Researcher: The target is a tetratricopeptide repeat protein from Desulfovibrio: MASDGDDGRPAVAPGPSASRLPPELAARLEALEAAVRTTPDSAGDWAELGNLLFDAGRVRESIHAYERSLALAPGNADVLTDLGIMYREDKAPQKAVECFRKALAADPRHENALFNVGVVLYTDLGRRDEAVAAWRRLLGVNPHARAPDGRAVAEMVRRLEEPLRRQ

The starting nanobody, numbered sequentially, is: QVQLQESGGGLVQAGGSLRLSCAVSGISLSLFRVYWYRQAPGKQRELVAIIFRFGYTFYADSAKGRFTISRDNTKNTVYLQMDNLKPEDTAVYYCNAATLDYDYWGQGTQVTVSS

Modelled complex:
Amino acid sequence: MASDGDDGRPAVAPGPSASRLPPELAARLEALEAAVRTTPDSAGDWAELGNLLFDAGRVRESIHAYERSLALAPGNADVLTDLGIMYREDKAPQKAVECFRKALAADPRHENALFNVGVVLYTDLGRRDEAVAAWRRLLGVNPHARAPDGRAVAEMVRRLEEPLRRQ
Amino acid sequence: QVQLQESGGGLVQAGGSLRLSCAVSGISLSLFRVYWYRQAPGKQRELVAIIFRFGYTFYADSAKGRFTISRDNTKNTVYLQMDNLKPEDTAVYYCNAATLDYDYWGQGTQVTVSS
């Protein structure tokens, strides 16, 4: 089974309490919000804030924090990848692809970016051949790559390249 | 099959150290954030540490300065190094690997710290 639309699914929640952070994490989030207001020049602080906002489900605020991090450290492939994931959550799949492609310009072997750009291309944008190309590059980096649902990426590619089953 | 398997727990005297491992199979751990949680008898499960996909880490106040979370992508494994253990650290420790859409848990490993 191909992943169910890949944004998909199954209602396996992101970490515990997507709707409510553990108190220690909520306290750290508040501290980081204060820190970036008074000392806004740490790319690392903005990235950590983006991660906590990501976990809290505060999608647009996470995007802003990641964008501030990237203004300070433009070529961070890891931050670009998570920003792309957040743009997808914000229903902006074209911006998501742009982020993943920038991540891959900075790190052409970035597995998470290769996986996710394929997901957005295939599922959200209907650009099947480009998605297969991205996942083939992923398999060149890691032949054993697996999707978050446990499906082998090699199997996903093979199914998409199979011309048809007899009907 | 996706499996998370914790190991490295056991009985240790206060002041001692343990290294917990969370070995992951069936998924590429590089796509996931990994959490360590713990739960003592009669208490709520609480966060101990996080390692994000990029090496950023977070520690609960109870763990800060004593515990270190780390990742080895070549072994598809996350570790929790626990130093200067205290009786209050006695709990079952769980690893959790999560994305936006997927959330996988290990079975837990018991850590018992005697005074």

Modeller: All structures and binding effects here are computed rather than measured, and may be mistaken.

Researcher: What does Ile27Trp do in the binder's CDR1?

Modeller: It scores far below the parent sequence. Ile27 rests against the target's Pro148, and the mutant has no reliable placement. Tryptophan may be too bulky there, so isoleucine stays.

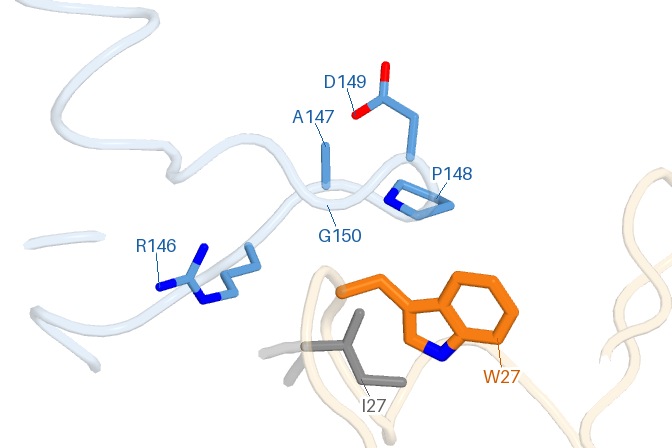
Ile27Trp near target residues Arg146 to Gly150, with the old side chain gray, the new one orange and the target blue. Dashes in these pictures mark polar contacts in a single prediction; the text goes by what most predictions agree on, which may be fewer bonds.

Researcher: And Tyr56Trp, in CDR2?

Modeller: That is expected to hurt considerably. Tyrosine lies against the target's Ala47, whereas tryptophan meets its Gly44. The binder shifts, and its Asp103 leaves the target's Ala13. The larger ring probably sits poorly against this helix, so we keep tyrosine.

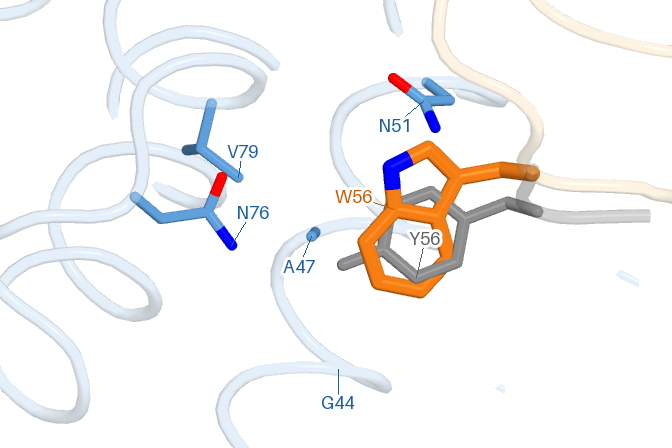
Tyr56Trp with target Gly44, Ala47 and Asn51.

Researcher: What about Leu31Ser in CDR1?

Modeller: The mutant is less likely to bind, by the model. Leucine nestles among the target's Asn112, Phe115, Ala147 and Pro148. Serine only grazes Asn112 and Pro148, and the binder moves. This patch seems to need more nonpolar bulk, so leucine remains.

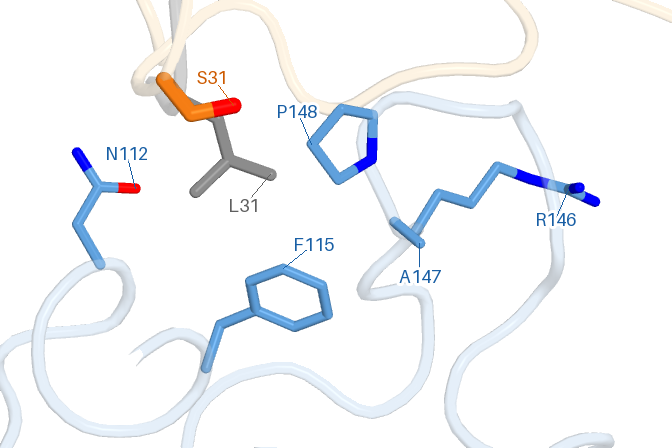
Leu31Ser with target Asn112, Phe115, Ala147 and Pro148.

Researcher: How does Phe58Tyr fare, at the end of CDR2?

Modeller: It is expected to reduce affinity sharply. Phenylalanine lies against the target's Glu24, Leu25 and Arg28, while the mutant finds no dependable pose. The added hydroxyl may lack room or a hydrogen-bond partner. Phenylalanine stays.

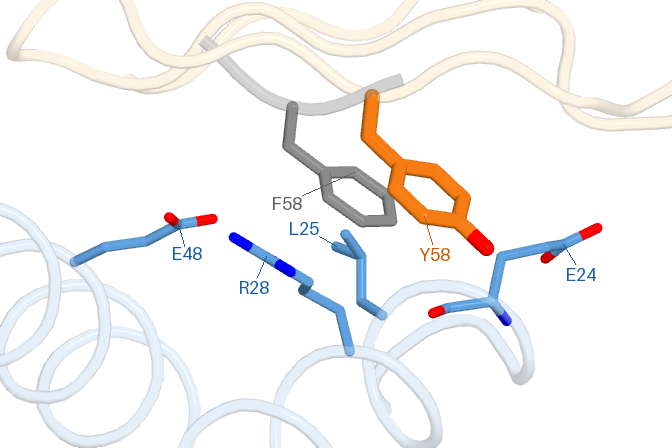
Phe58Tyr with target Glu24, Leu25 and Arg28.

Researcher: Suppose CDR3 takes Leu100Phe and Tyr102Phe together.

Modeller: The pair scores below the parent sequence. Phe100 keeps leucine's contacts with the target's Phe54, Met86 and Glu89 and adds Gly57. Phe102, like tyrosine, covers the target's Pro148 and Asp149. The pose shifts, perhaps to fit the larger residue at 100, but this mutant cannot separate the two effects. Neither is kept.

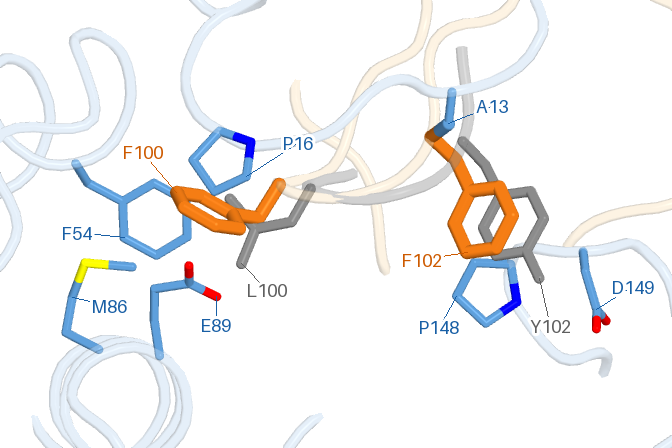
Leu100Phe and Tyr102Phe with target Phe54, Met86, Glu89, Pro148 and Asp149.

Researcher: What happens with Ser28Thr in CDR1?

Modeller: It is expected to enhance affinity. Threonine preserves serine's hydrogen bond to the backbone of the target's Arg146 and also presses against that residue. Its extra methyl plausibly accounts for the gain, although the binder's Asp103 loses touch with the target's Ala13. This becomes the parent sequence.

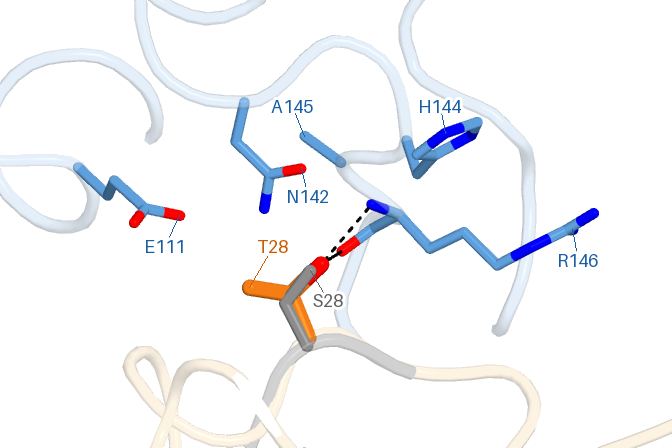
Ser28Thr with target His144, Ala145 and Arg146.

Researcher: And Tyr102Gly in CDR3?

Modeller: Binding becomes much less likely, by the model. Glycine removes the ring covering the target's Pro148 and Asp149, and no trustworthy pose emerges. Lost packing and a floppier loop could both contribute. We keep tyrosine.

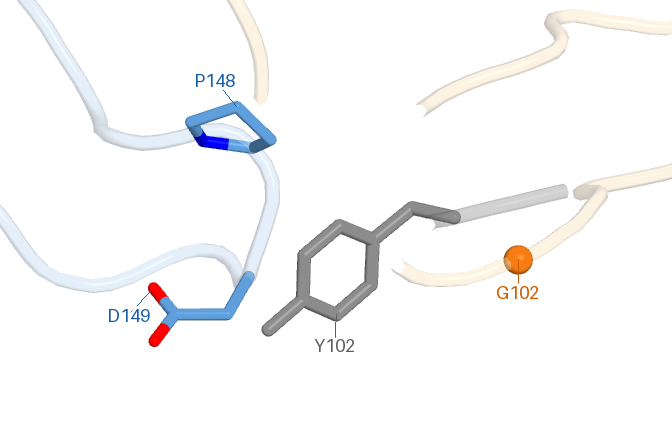
Tyr102Gly, laid onto the parent sequence's pose, with target Pro148 and Asp149.

Researcher: What does Ser30Lys do in CDR1?

Modeller: It is expected to hurt. Serine hydrogen-bonds to the target's Glu111, whereas lysine makes a backbone hydrogen bond to Asn112 and no salt bridge with the glutamate. The binder's Tyr35 also loses its bond to target Asp55, and its Leu100 leaves target Met86. Short, polar serine seems to fit better and is retained.

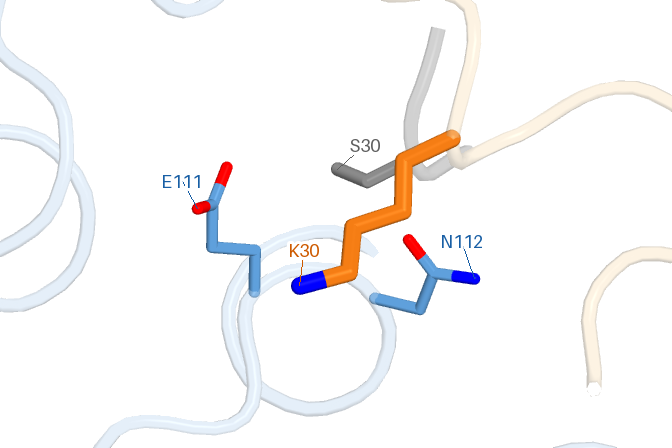
Ser30Lys with target Glu111 and Asn112.

Researcher: How about Leu31Tyr?

Modeller: It scores about level with the parent sequence. Tyrosine still touches the target's Asn112 and Phe115 but trades Pro148 for Glu111. The exchange appears even, and leucine stays.

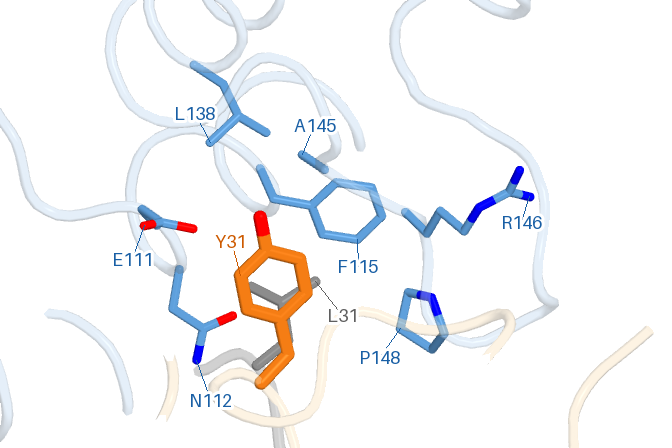
Leu31Tyr with target Glu111, Asn112, Phe115 and Pro148.

Researcher: And Phe54Ser in the binder's CDR2?

Modeller: This one scores above the parent sequence. The ring touches the target's Asn51 and Asp78, while serine touches only Asp78. The binder's framework Leu47 also gains contact with target Glu24. A small polar residue may suit the acidic neighbour better than a greasy ring. We carry Ser54 forward.

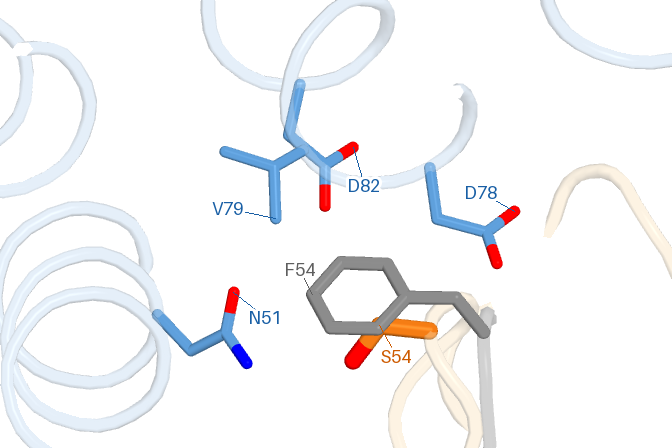
Phe54Ser with target Asn51, Asp78 and Asp82.

Researcher: What about Thr99Pro in CDR3?

Modeller: A large drop in affinity is expected. Threonine sits against the target's Pro148, and the mutant cannot be placed with confidence. Proline restricts the backbone and removes its amide hydrogen, which could distort CDR3. Threonine remains.

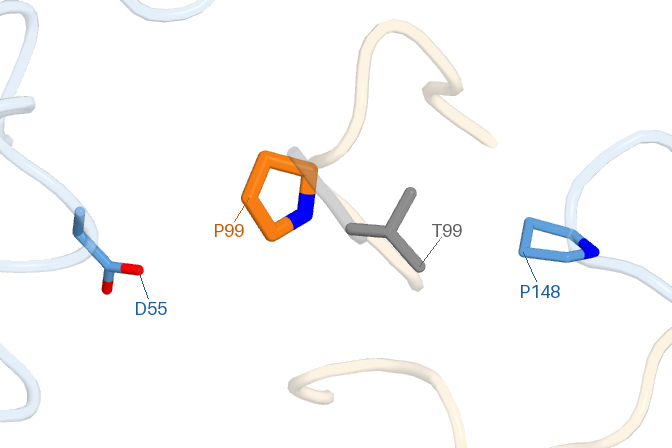
Thr99Pro with target Asp55 and Pro148.

Researcher: How does Gly26Tyr fare in CDR1?

Modeller: It is expected to make little difference. Glycine just brushes the target's Arg146 and Gly150, and tyrosine leans on Arg146. That extra contact brings no evident benefit, so glycine stays.

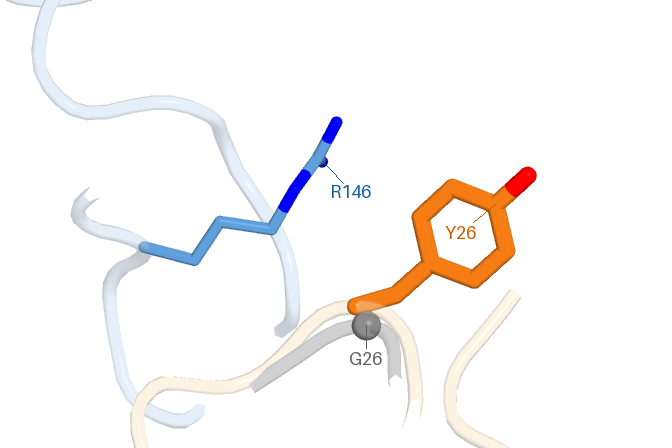
Gly26Tyr with target Arg146.

Researcher: And Arg33Val, also in CDR1?

Modeller: The mutant scores well below the parent sequence. Arginine lies against the target's Phe54 and Asp55, forming a salt bridge with Asp55, which valine scarcely reaches. The binder's Arg53 gains contact with target Phe54, while its Leu100 loses target Met86. Both reach and positive charge probably matter, and we keep Arg33.

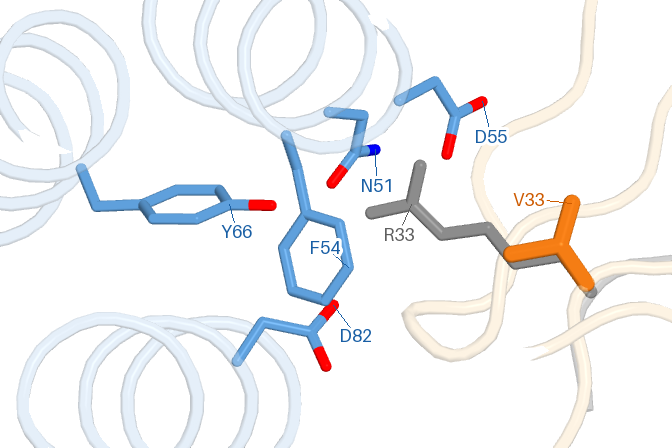
Arg33Val with target Phe54, Asp55 and Asp82.

Researcher: What does Tyr102Phe do alone?

Modeller: By the model, binding is about as likely as before. Either ring covers the target's Pro148 and Asp149, so the hydroxyl looks dispensable. That points toward Leu100Phe as the trouble in the earlier pair, though the parent sequence has since changed. Tyrosine stays.

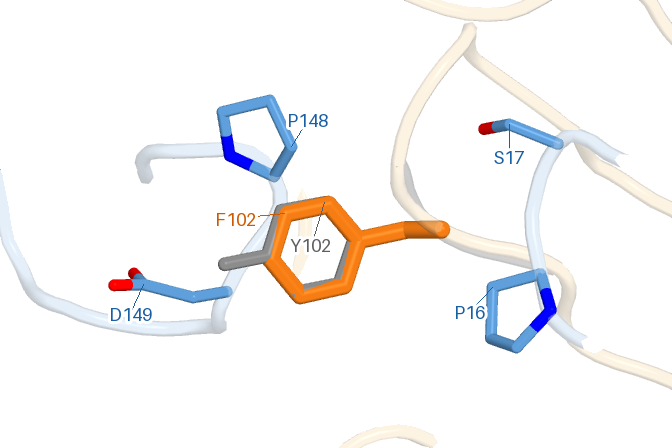
Tyr102Phe with target Pro148 and Asp149.

Researcher: And Leu31Tyr, now that Ser54 is present?

Modeller: Again it scores much the same as the parent sequence. Tyrosine touches the target's Glu111, Asn112 and Phe115, this time hydrogen-bonding to Glu111. Giving up Pro148 may offset that bond. Leucine remains.

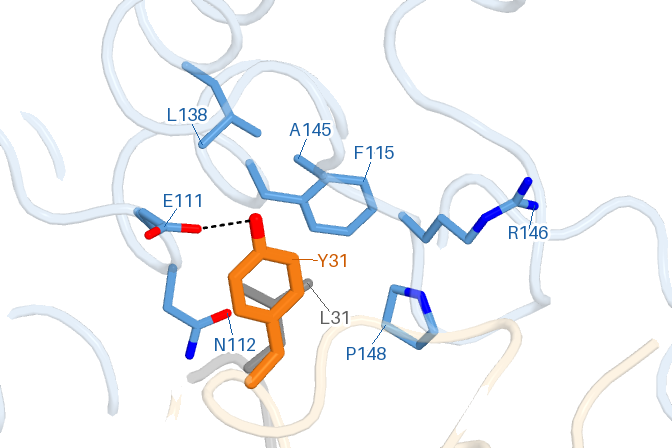
Leu31Tyr with target Glu111, Asn112, Phe115 and Pro148.

Researcher: Suppose CDR2 takes Phe52Tyr and Arg53Asn.

Modeller: Together they are expected to help. Tyr52 retains the contact with the target's Asn51 and adds a hydrogen bond to Asp55. Asn53 gives up arginine's salt bridge to target Asp82 and only skims Asp78 and Asn112. Elsewhere, the binder's Ser30 regains its bond to target Glu111, while its Arg33 loses packing against Asp55 and its Leu47 leaves Glu24. The new hydroxyl may contribute, but neither mutation can take sole credit. Both enter the parent sequence.

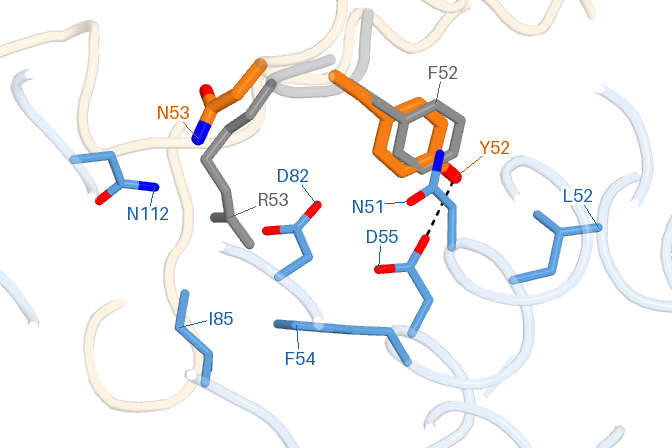
Phe52Tyr and Arg53Asn with target Asn51, Asp55, Asp82 and Asn112.

Researcher: What about Leu31Trp with Asn53Arg?

Modeller: That combination is expected to reduce affinity. Tryptophan keeps leucine's contacts, hydrogen-bonds to the target's Glu111 and reaches its Leu138, Ala145 and Arg146. Arg53 restores the bridge to target Asp82, and the binder's Arg33 again presses on Asp55. However, the binder's Ser30 and Tyr35 lose their bonds to target Glu111 and Asp55, and its Tyr56 leaves Ala47. Those losses may outweigh the gains, though either mutation could be responsible. Neither is kept.

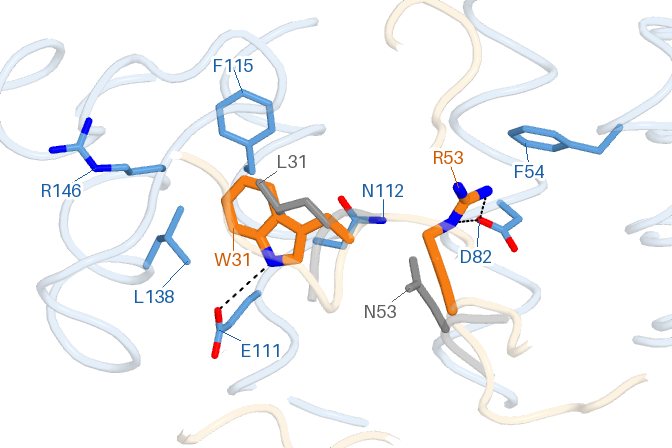
Leu31Trp and Asn53Arg with target Asp82, Glu111, Asn112, Phe115 and Arg146.

Researcher: Which design comes out best overall?

Modeller: The one carrying Ser28Thr, Phe52Tyr, Arg53Asn and Phe54Ser. It scores far above the start and has a confidently predicted interface: QVQLQESGGGLVQAGGSLRLSCAVSGITLSLFRVYWYRQAPGKQRELVAIIYNSGYTFYADSAKGRFTISRDNTKNTVYLQMDNLKPEDTAVYYCNAATLDYDYWGQGTQVTVSS

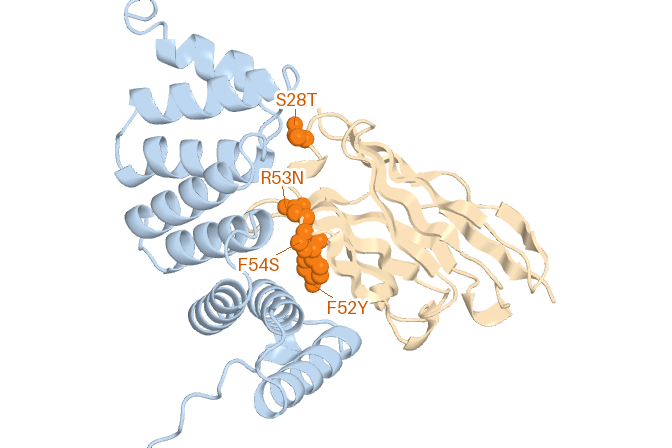
The final complex, with the target pale blue, the binder pale orange and side chains that differ from the start as orange spheres.

Researcher: What does this target want from a binder?

Modeller: The predictions favor close packing around the target's Pro148, supplied by the binder's Ile27, Leu31, Phe32, Thr99 and Tyr102. Position 102 appears to need a ring, and 31 accepts leucine or tyrosine. Nearby, the binder's Thr28 and Ser30 offer short hydrogen-bonding side chains to the target's Arg146 backbone and Glu111.

The target's acidic patch favors arginine at binder position 33, bridging Asp55 and Asp82 in the final model, with the binder's Tyr35 and Tyr52 also bonding to Asp55. Serine suits binder position 54, and a salt bridge from 53 seems unnecessary alongside Tyr52. The binder's Phe58 covers target Leu25, its Tyr56 covers Gly44 and Ala47, and its Leu100 covers Phe54 and Met86.

The predictions argue against tryptophan at binder positions 27 or 56, lysine at 30, serine at 31, valine at 33, tyrosine at 58, proline at 99, glycine at 102 and, less certainly, phenylalanine at 100. They favor additions that preserve the existing contacts, since extra bulk often fails to pay for what it displaces.